Client: The target is a hemerythrin-like domain-containing protein from an unclassified Mesorhizobium: MARIGTGYGGDTERLASAPGDPLILLRTVHAAKLALCDRLEAIADGLPADVSGSECEAVARAVVPLLENAHRFEESVVFPLCERLYPGSLAVAGSLERLAGEHREDASYGEEVAEALLQVGEARPMPGAEALGFMLRGFFGSLRRHIAFEQDFVAMIAETARLGGR

The starting nanobody is: QVQLVESGGGLVQAGGSLRLSCAASGSIFSISSLGWYRQAPGKQRELVAAIFRGSHTSYADSVKGRFTISRDNAKNTVYLQMNSLKPGDTAVYYCNLFPLPLRERYSYWGQGTQVTVSS

Co-folded model of the target and the binder:
């Protein structure tokens, strides 16, 4: 167990200092969302002709559960931690409320994406390929921007709390 | 079946604004996603804006920040507010169902509404 500067330890509670740390888990959650974005982008890049129905189905079935699980963790573990580090901050509360709102919007959009991907059939050229591409690129673009803001916000909160002694 | 009628086009000076309307008839309007498309002379029809479930919107890069799509379910109407118009926005504008059901992308297109932007 390292006590000074760079170690992980059971007696030190820091946002990024130990295995099982919420910030370490958050990075895993964000990596999973970004991997989903990469799969969606690959589908969009392959339209209209080079698209796998089985990949579309696999991604369609993954989108909603992945977002639900991620949002639950972020809102029940990470966001309360941010609030505890800056109790009473209207700025922190406002940013967390914005992030939670974006979670609900992304969840609704993700449901529509999943429904559309399940409609990808065997007919070629695929009907509605331009529309599907537009939907997919809008979705993964929005999700990537959301993740980037959440990463930066949480990192800033953790770093500022560490530097200020809390 | 849903019928979609475009209106609100016209001649406008560069930098000006215009609001297009897409009036729908039919029972599925409030749950349908819709898109605005445009076709310039000699070019293929392109999708420029869409409104999805959860009131999410998406825009082509060429119009992002200038165009706003919105929906009024009480009036069965989708709007396209076009600001800071450029001569390159000159086209016939169409609305159509988007993206569910995808198969209806083969549906008949209406006559559209002409937008002409002069410099």
């Amino acid at each position: 167990m390292a006590r000074i500067g760079t170690g992980y330890g059971g007696d030190t509670e820091r946002l990024a200092s130990a295995p099982g740390d919420p910030l370490i888990l958050l990075r895993t959650v964000h990596a999973a969302k970004l991997a989903l974005c990469d799969r969606l982008e690959a589908i969009a890049d392959g339209l209209p002709a080079d698209v796998s129905g089985s990949e579309c189905e696999a991604v369609a079935r993954a989108v909603v559960p992945l977002l639900e699980n991620a949002h639950r963790f972020e809102e029940s573990v990470v966001f309360p931690l941010c609030e505890r580090l800056y109790p009473g901050s209207l700025a922190v509360a406002g940013s967390l409320e914005r992030l939670a709102g974006e979670h609900r919007e992304d969840a609704s959009y993700g449901e529509e994406v999943a429904e559309a991907l399940l409609q990808v059939g065997e007919a070629r050229p695929m009907p509605g390929a331009e529309a599907l591409g537009f939907m997919l690129r809008g979705f993964f673009g929005s999700l990537r921007r959301h993740i980037a803001f959440e990463q930066d916000f949480v990192a800033m909160i953790a770093e500022t709390a560490r530097l200020g002694g809390r | 079946q849903v019928q979609l009628v475009e209106s609100g086009g016209g001649l406008v000076q560069a930098g000006g604004s215009l609001r297009l309307s897409c009036a729908a008839s039919g029972s599925i309007f409030s749950i349908s996603s819709l898109g605005w498309y445009r076709q310039a002379p000699g070019k293929q029809r392109e999708l420029v804006a869409a409104i999805f479930r959860g009131s999410h919107t998406s825009y082509a890069d060429s119009v992002k920040g200038r165009f706003t799509i919105s929906r009024d379910n009480a009036k069965n109407t989708v709007y396209l507010q076009m600001n800071s118009l450029k001569p390159g926005d000159t086209a016939v504008y169409y609305c159509n169902l988007f993206p569910l059901p995808l198969r209806e992308r083969y549906s008949y297109w209406g006559q559209g509404t002409q937008v002409t932007v002069s410099s």

Consultant: Every structure and every change in binding here comes from a computational prediction, and none is measured.

Client: With each chain numbered sequentially, the first design makes the binder swaps S58N and L100R. What happens?

Consultant: Ser58 in CDR2 rests against the target's Phe134, and Leu100 in CDR3 against its Ala116. Computed binding goes up, and both swaps are kept. Asn58 still meets Phe134, hydrogen-bonds to its backbone and reaches target Gly138, while Arg100 has no stable partner at this stage. The longer reach of the amide may be what helps, though the swaps are not separated.

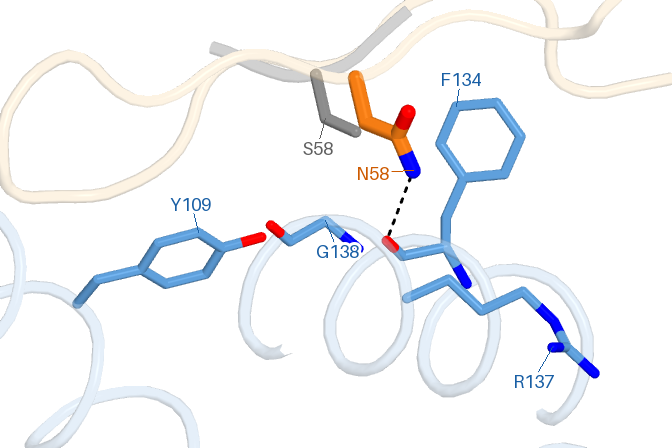
S58N beside target Tyr109, Phe134, Arg137 and Gly138, with the old side chain gray, the new one orange and target residues blue. Throughout, dashed lines are the polar contacts of just the one model drawn; a bond that most other predictions lack is treated as absent in the text.

Client: What about R53I with Y59F?

Consultant: Arg53 lies against target Ser108 and Glu112, with a backbone hydrogen bond to Glu112 and a salt bridge to Glu115. Tyr59 only grazes target Phe134. Computed binding goes down sharply, and the binder cannot be placed reliably. Losing a positive charge beside two glutamates probably hurts, but Y59F may contribute.

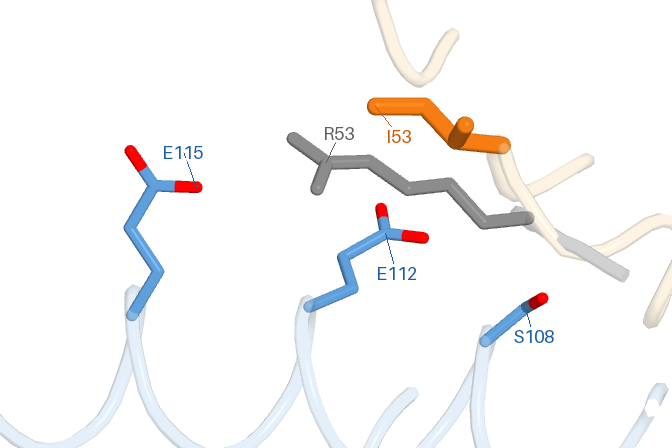
R53I with target Ser108, Glu112 and Glu115.

Client: How do F52A and H56Y fare?

Consultant: Phe52 sits against the target's Tyr109, Glu112 and Met135. His56 touches its Glu105 and Tyr109, and hydrogen-bonds to Asp106 and the Glu105 backbone. This pair sends computed binding far down, leaving no trustworthy complex. Alanine plausibly leaves a hollow where the ring was, though tyrosine's share is unknown.

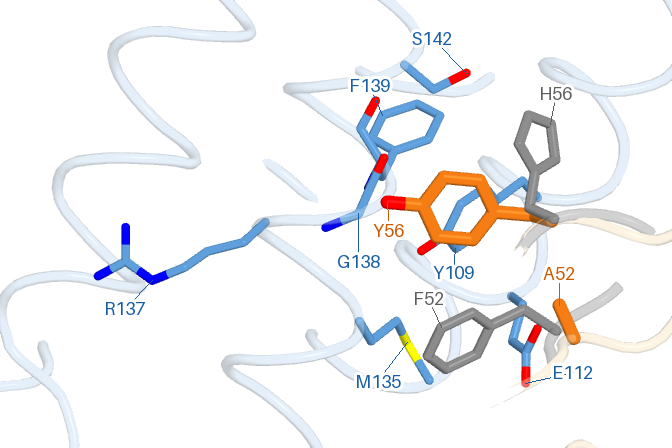
F52A and H56Y superimposed on the earlier pose, near target Tyr109, Glu112, Met135 and Ser142.

Client: And N58A alone?

Consultant: Asn58 bonds to the backbone of target Phe134 and touches Gly138. Without it, computed binding goes down steeply, and the binder's position becomes uncertain. This single swap shows that the side chain matters, presumably because alanine can neither reach as far nor make that hydrogen bond.

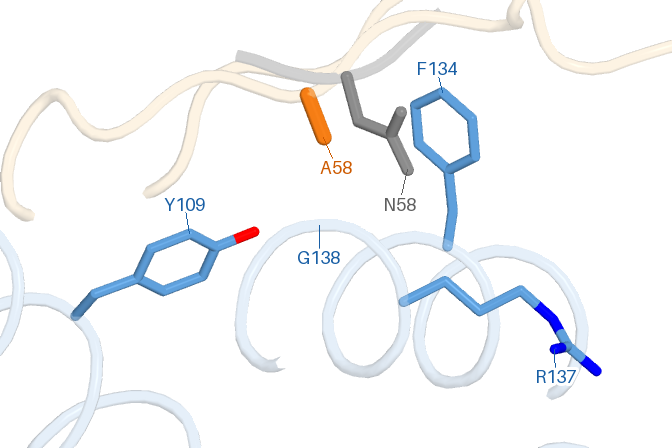
N58A among target Tyr109, Phe134, Arg137 and Gly138.

Client: What comes of H56F with P99K?

Consultant: His56 contacts target Glu105, Asp106 and Tyr109, while Pro99 leans on target Gly128 and Ala131. Computed binding holds about level, so neither swap is adopted. Phe56 loses the hydrogen bonds but touches Glu105, Tyr109 and Ser142, and Lys99 finds no lasting contact. The ring's packing may make up for the lost bonds.

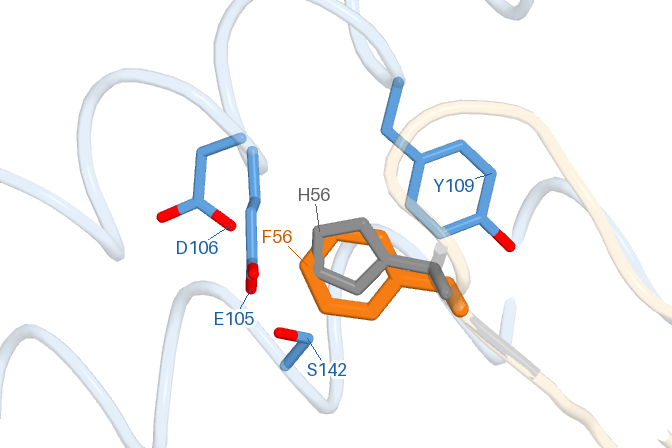
H56F with target Glu105, Asp106, Tyr109 and Ser142.

Client: Suppose the swaps are R53F and H56S.

Consultant: Arg53 pairs with target Glu115, and His56 lies against target Glu105 and Tyr109. Computed binding goes down a long way, with no dependable arrangement to inspect. Removing the charge while shrinking residue 56 may weaken two CDR2 footholds at once.

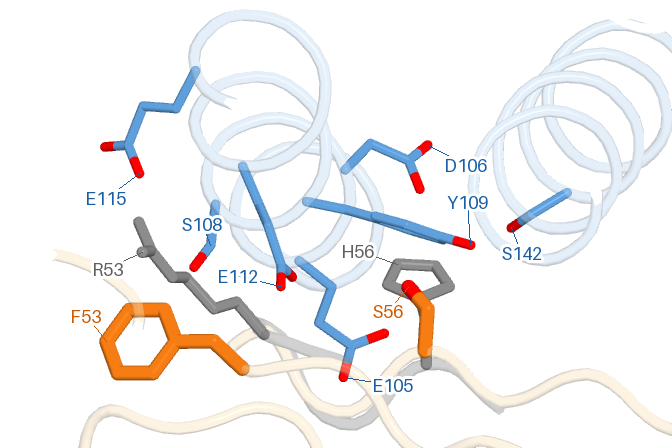
R53F and H56S overlaid on the earlier pose, near target Glu105, Tyr109, Glu112 and Glu115.

Client: What do R103G and Y106P do in CDR3?

Consultant: Neither Arg103 nor Tyr106 touches the target consistently. Computed binding goes up, making this the best design so far. Gly103 skims target Met126, Pro127 and Gly128, and Pro106 has no regular partner. Elsewhere, binder Leu102 gains contact with target Ala116 and Met135, while Pro99 leaves Ala131. Glycine frees a backbone and proline restricts it, so together they may reshape the loop.

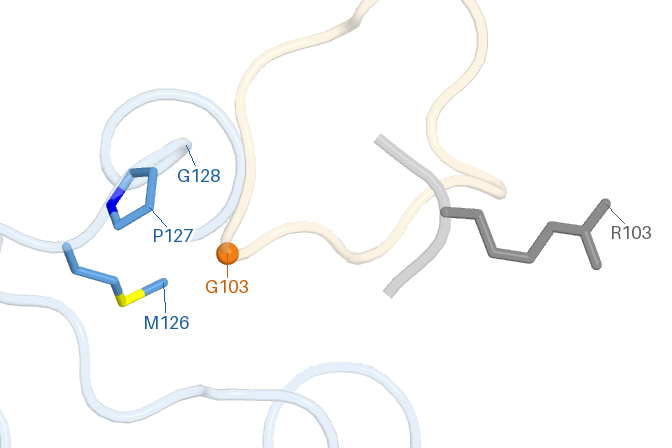
R103G near target Met126, Pro127 and Gly128, with the old binder laid onto the new pose.

Client: And I31D, in CDR1?

Consultant: Ile31 has no persistent contact with the target. With aspartate there, computed binding goes up, and the swap carries forward. Asp31 has no such contact either, so the contacts do not explain the gain.

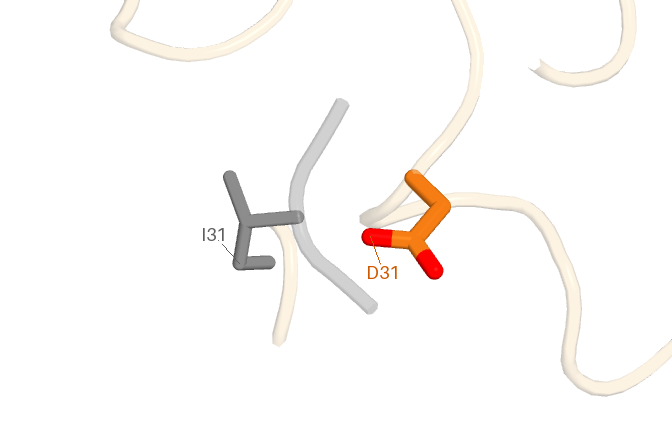
I31D, with no target residue close enough to draw.

Client: How about F52Y with N58H?

Consultant: Phe52 now rests on target Phe134 and Met135, and Asn58 keeps its bond to the Phe134 backbone. Computed binding goes down heavily, and no convincing placement emerges. A hydroxyl may sit poorly against those nonpolar residues, and histidine may not reproduce the amide's geometry. Either or both could be responsible.

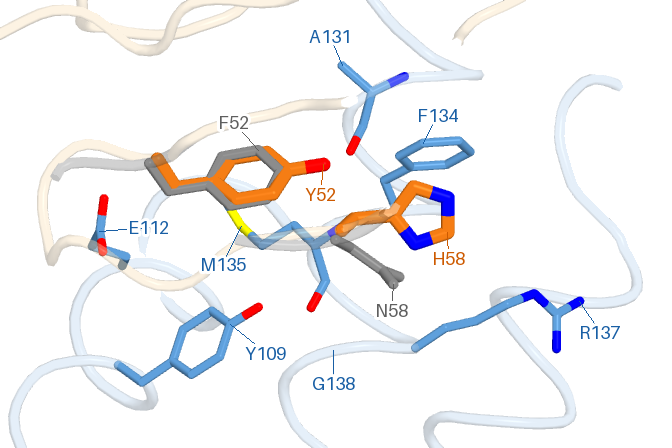
F52Y and N58H placed on the earlier pose, near target Tyr109, Phe134, Met135 and Gly138.

Client: What does R53K do by itself?

Consultant: Arg53 contacts target Glu112 and forms the salt bridge to Glu115. Lysine takes computed binding down. It touches Ser108 and Glu112 and retains the backbone hydrogen bond, but the bridge is gone. Positive charge alone seems insufficient, with arginine's longer reach and broad tip probably suiting Glu115 better.

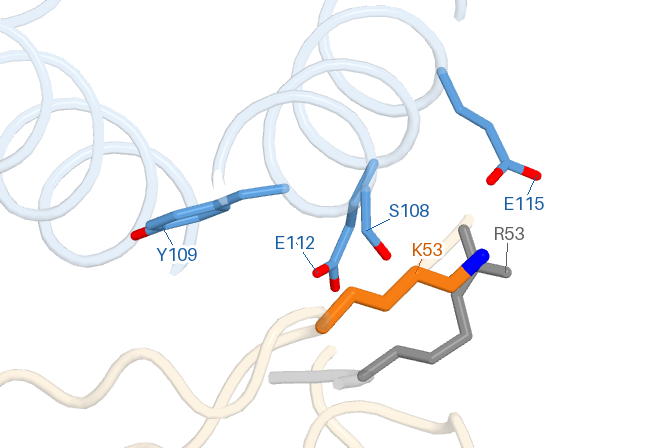
R53K beside target Ser108, Tyr109, Glu112 and Glu115.

Client: And R53Y together with R105I?

Consultant: Arg53 engages the same two glutamates, while binder Arg105 just brushes target Pro127. Here computed binding goes down. Tyr53 keeps the Glu112 contacts, and Ile105 has no stable partner. Binder Gly54 gains a backbone hydrogen bond to target Glu112, and His56 bonds to the target's Glu105 backbone. These may not offset the missing salt bridge, although R105I could also matter.

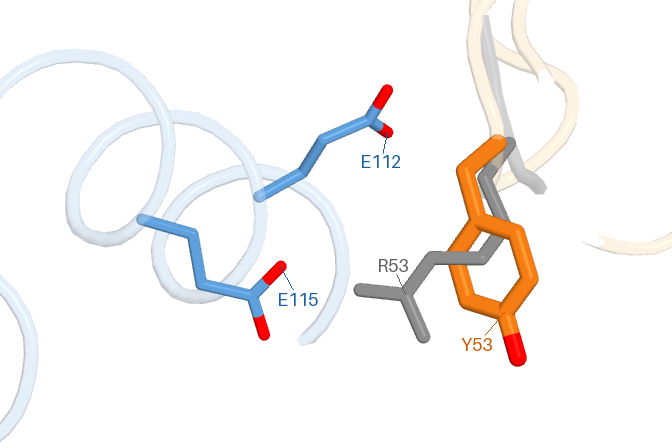
R53Y with target Glu112 and Glu115.

Client: What happens with N58L and R100I?

Consultant: Asn58 sits at target Phe134 and Gly138, while Arg100 still lacks a settled contact. Computed binding goes down, and the binder docks differently. Leu58 now meets target Ala91, Phe153 and Met156, and Ile100 meets Asp152. Leucine cannot supply asparagine's side-chain hydrogen bond, which may let two greasy residues settle on another surface.

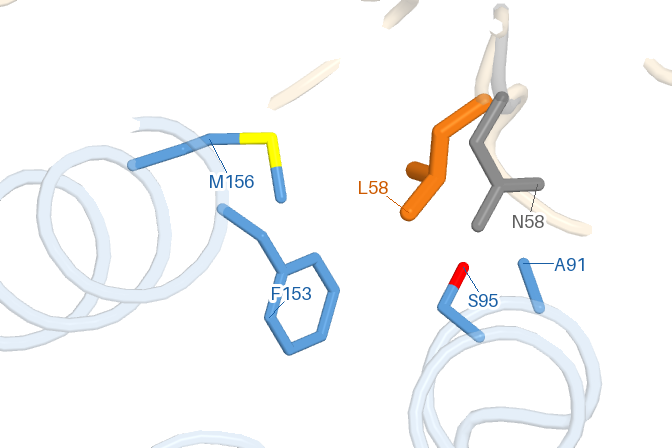
N58L near target Ala91, Ser95, Phe153 and Met156, with the old binder superimposed on the new pose.

Client: What about combining S55D, F98L and L102G?

Consultant: Ser55 has no regular partner, Phe98 touches target Ala131, and Leu102 lies against target Ala116, Ala131, Leu132 and Met135. Computed binding goes up, so all three swaps join the best design so far. Asp55 remains unengaged, Leu98 keeps Ala131, and Gly102 only grazes target Gln119 and Pro127. Binder Pro99 and Pro101 gain contacts with target Gly128 and Val120, respectively. Smaller side chains may let CDR3 seat its prolines better, but no single swap can take the credit.

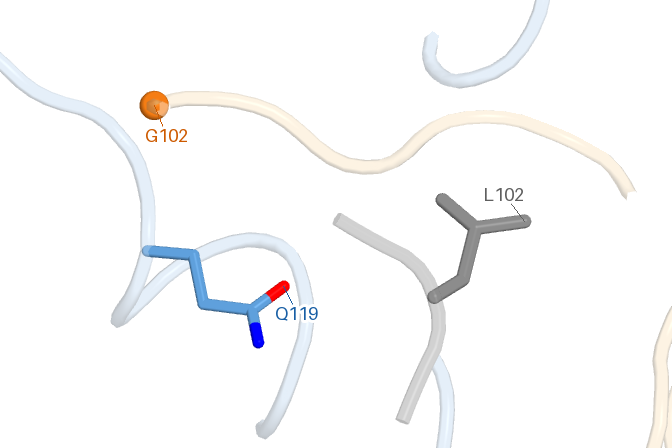
L102G beside target Gln119, with the old binder overlaid on the new pose.

Client: How does F52Y fare alongside G103I?

Consultant: Phe52 nestles among target Tyr109, Glu112, Phe134 and Met135, and Gly103 lightly touches Pro127. The pair brings computed binding down. Tyr52 keeps only Tyr109 and Met135, while Ile103 still brushes Pro127. Binder Arg53 gains a salt bridge to Glu112 and Gly102 a backbone bond to Pro127, but Leu98 and Arg100 lose their packing against target Ala131 and Gln119. The hydroxyl may disturb the ring's fit, though F52Y is never tested alone.

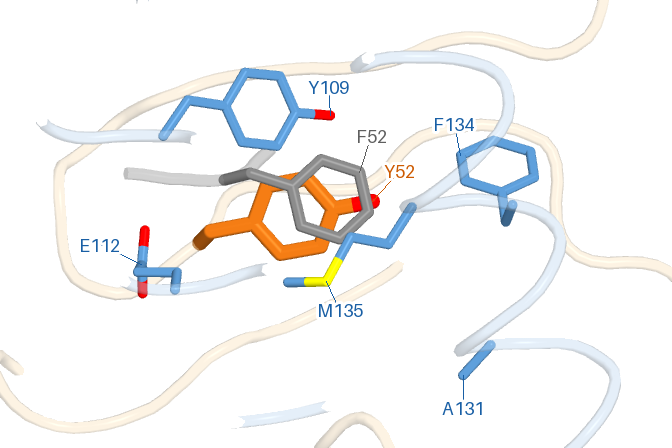
F52Y among target Tyr109, Glu112, Ala131, Phe134 and Met135.

Client: And H56V?

Consultant: His56 rests on target Glu105 and Tyr109 and hydrogen-bonds to Asp106 and Ser142. Computed binding is essentially unchanged, so histidine stays. Val56 touches only Tyr109, suggesting that those hydrogen bonds add little overall.

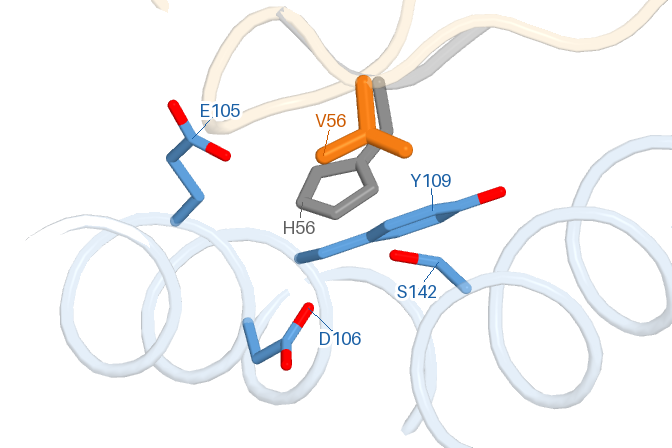
H56V with target Glu105, Asp106, Tyr109 and Ser142.

Client: Which design is best overall?

Consultant: The one carrying I31D, S55D, S58N, F98L, L100R, L102G, R103G and Y106P. Its computed binding is far above the start's, and its interface is confidently predicted. Its sequence is: QVQLVESGGGLVQAGGSLRLSCAASGSIFSDSSLGWYRQAPGKQRELVAAIFRGDHTNYADSVKGRFTISRDNAKNTVYLQMNSLKPGDTAVYYCNLLPRPGGERPSYWGQGTQVTVSS

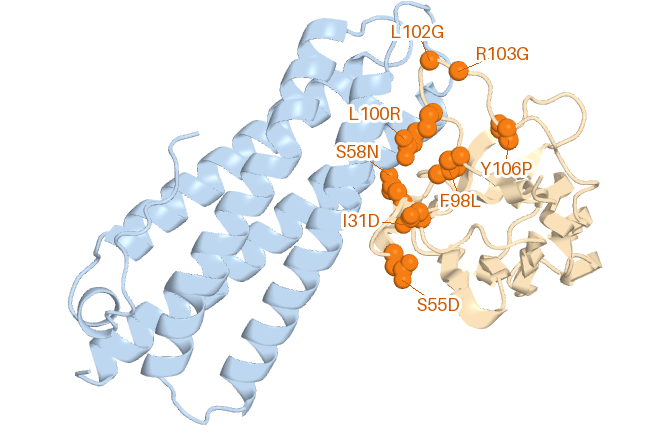
The whole final complex, with the target pale blue, the binder pale orange and side chains that differ from the start as orange spheres.

Client: So what does this target want from a binder?

Consultant: The predictions favor a CDR2 that matches both the acidic and the nonpolar parts of a helical surface. That means arginine at 53 to reach target Glu115, phenylalanine at 52 against Tyr109, Phe134 and Met135, and asparagine at 58 to bond with the Phe134 backbone. Position 56 is more forgiving, with histidine, phenylalanine and valine all touching Tyr109. Binder Ser33 bonds to target Glu112, and Leu47 and Ala50 cover Phe134, though no swap tests them.

In CDR3, the predictions favor leucine at 98, glycines at 102 and 103 and proline at 106, all introduced in combinations. In that loop, Pro99 lies on target Gly128 and Ala131, and Pro101 on a mostly nonpolar patch including Val120, Met126 and Leu132. Arg100, initially unpartnered, ends up forming salt bridges with target Glu112 and Glu115. Aspartate at binder position 31 is favored for no evident reason. The swaps to avoid are those at 52, 53 and 58, even conservative ones, since computed binding goes down in every design that replaces Phe52, Arg53 or Asn58.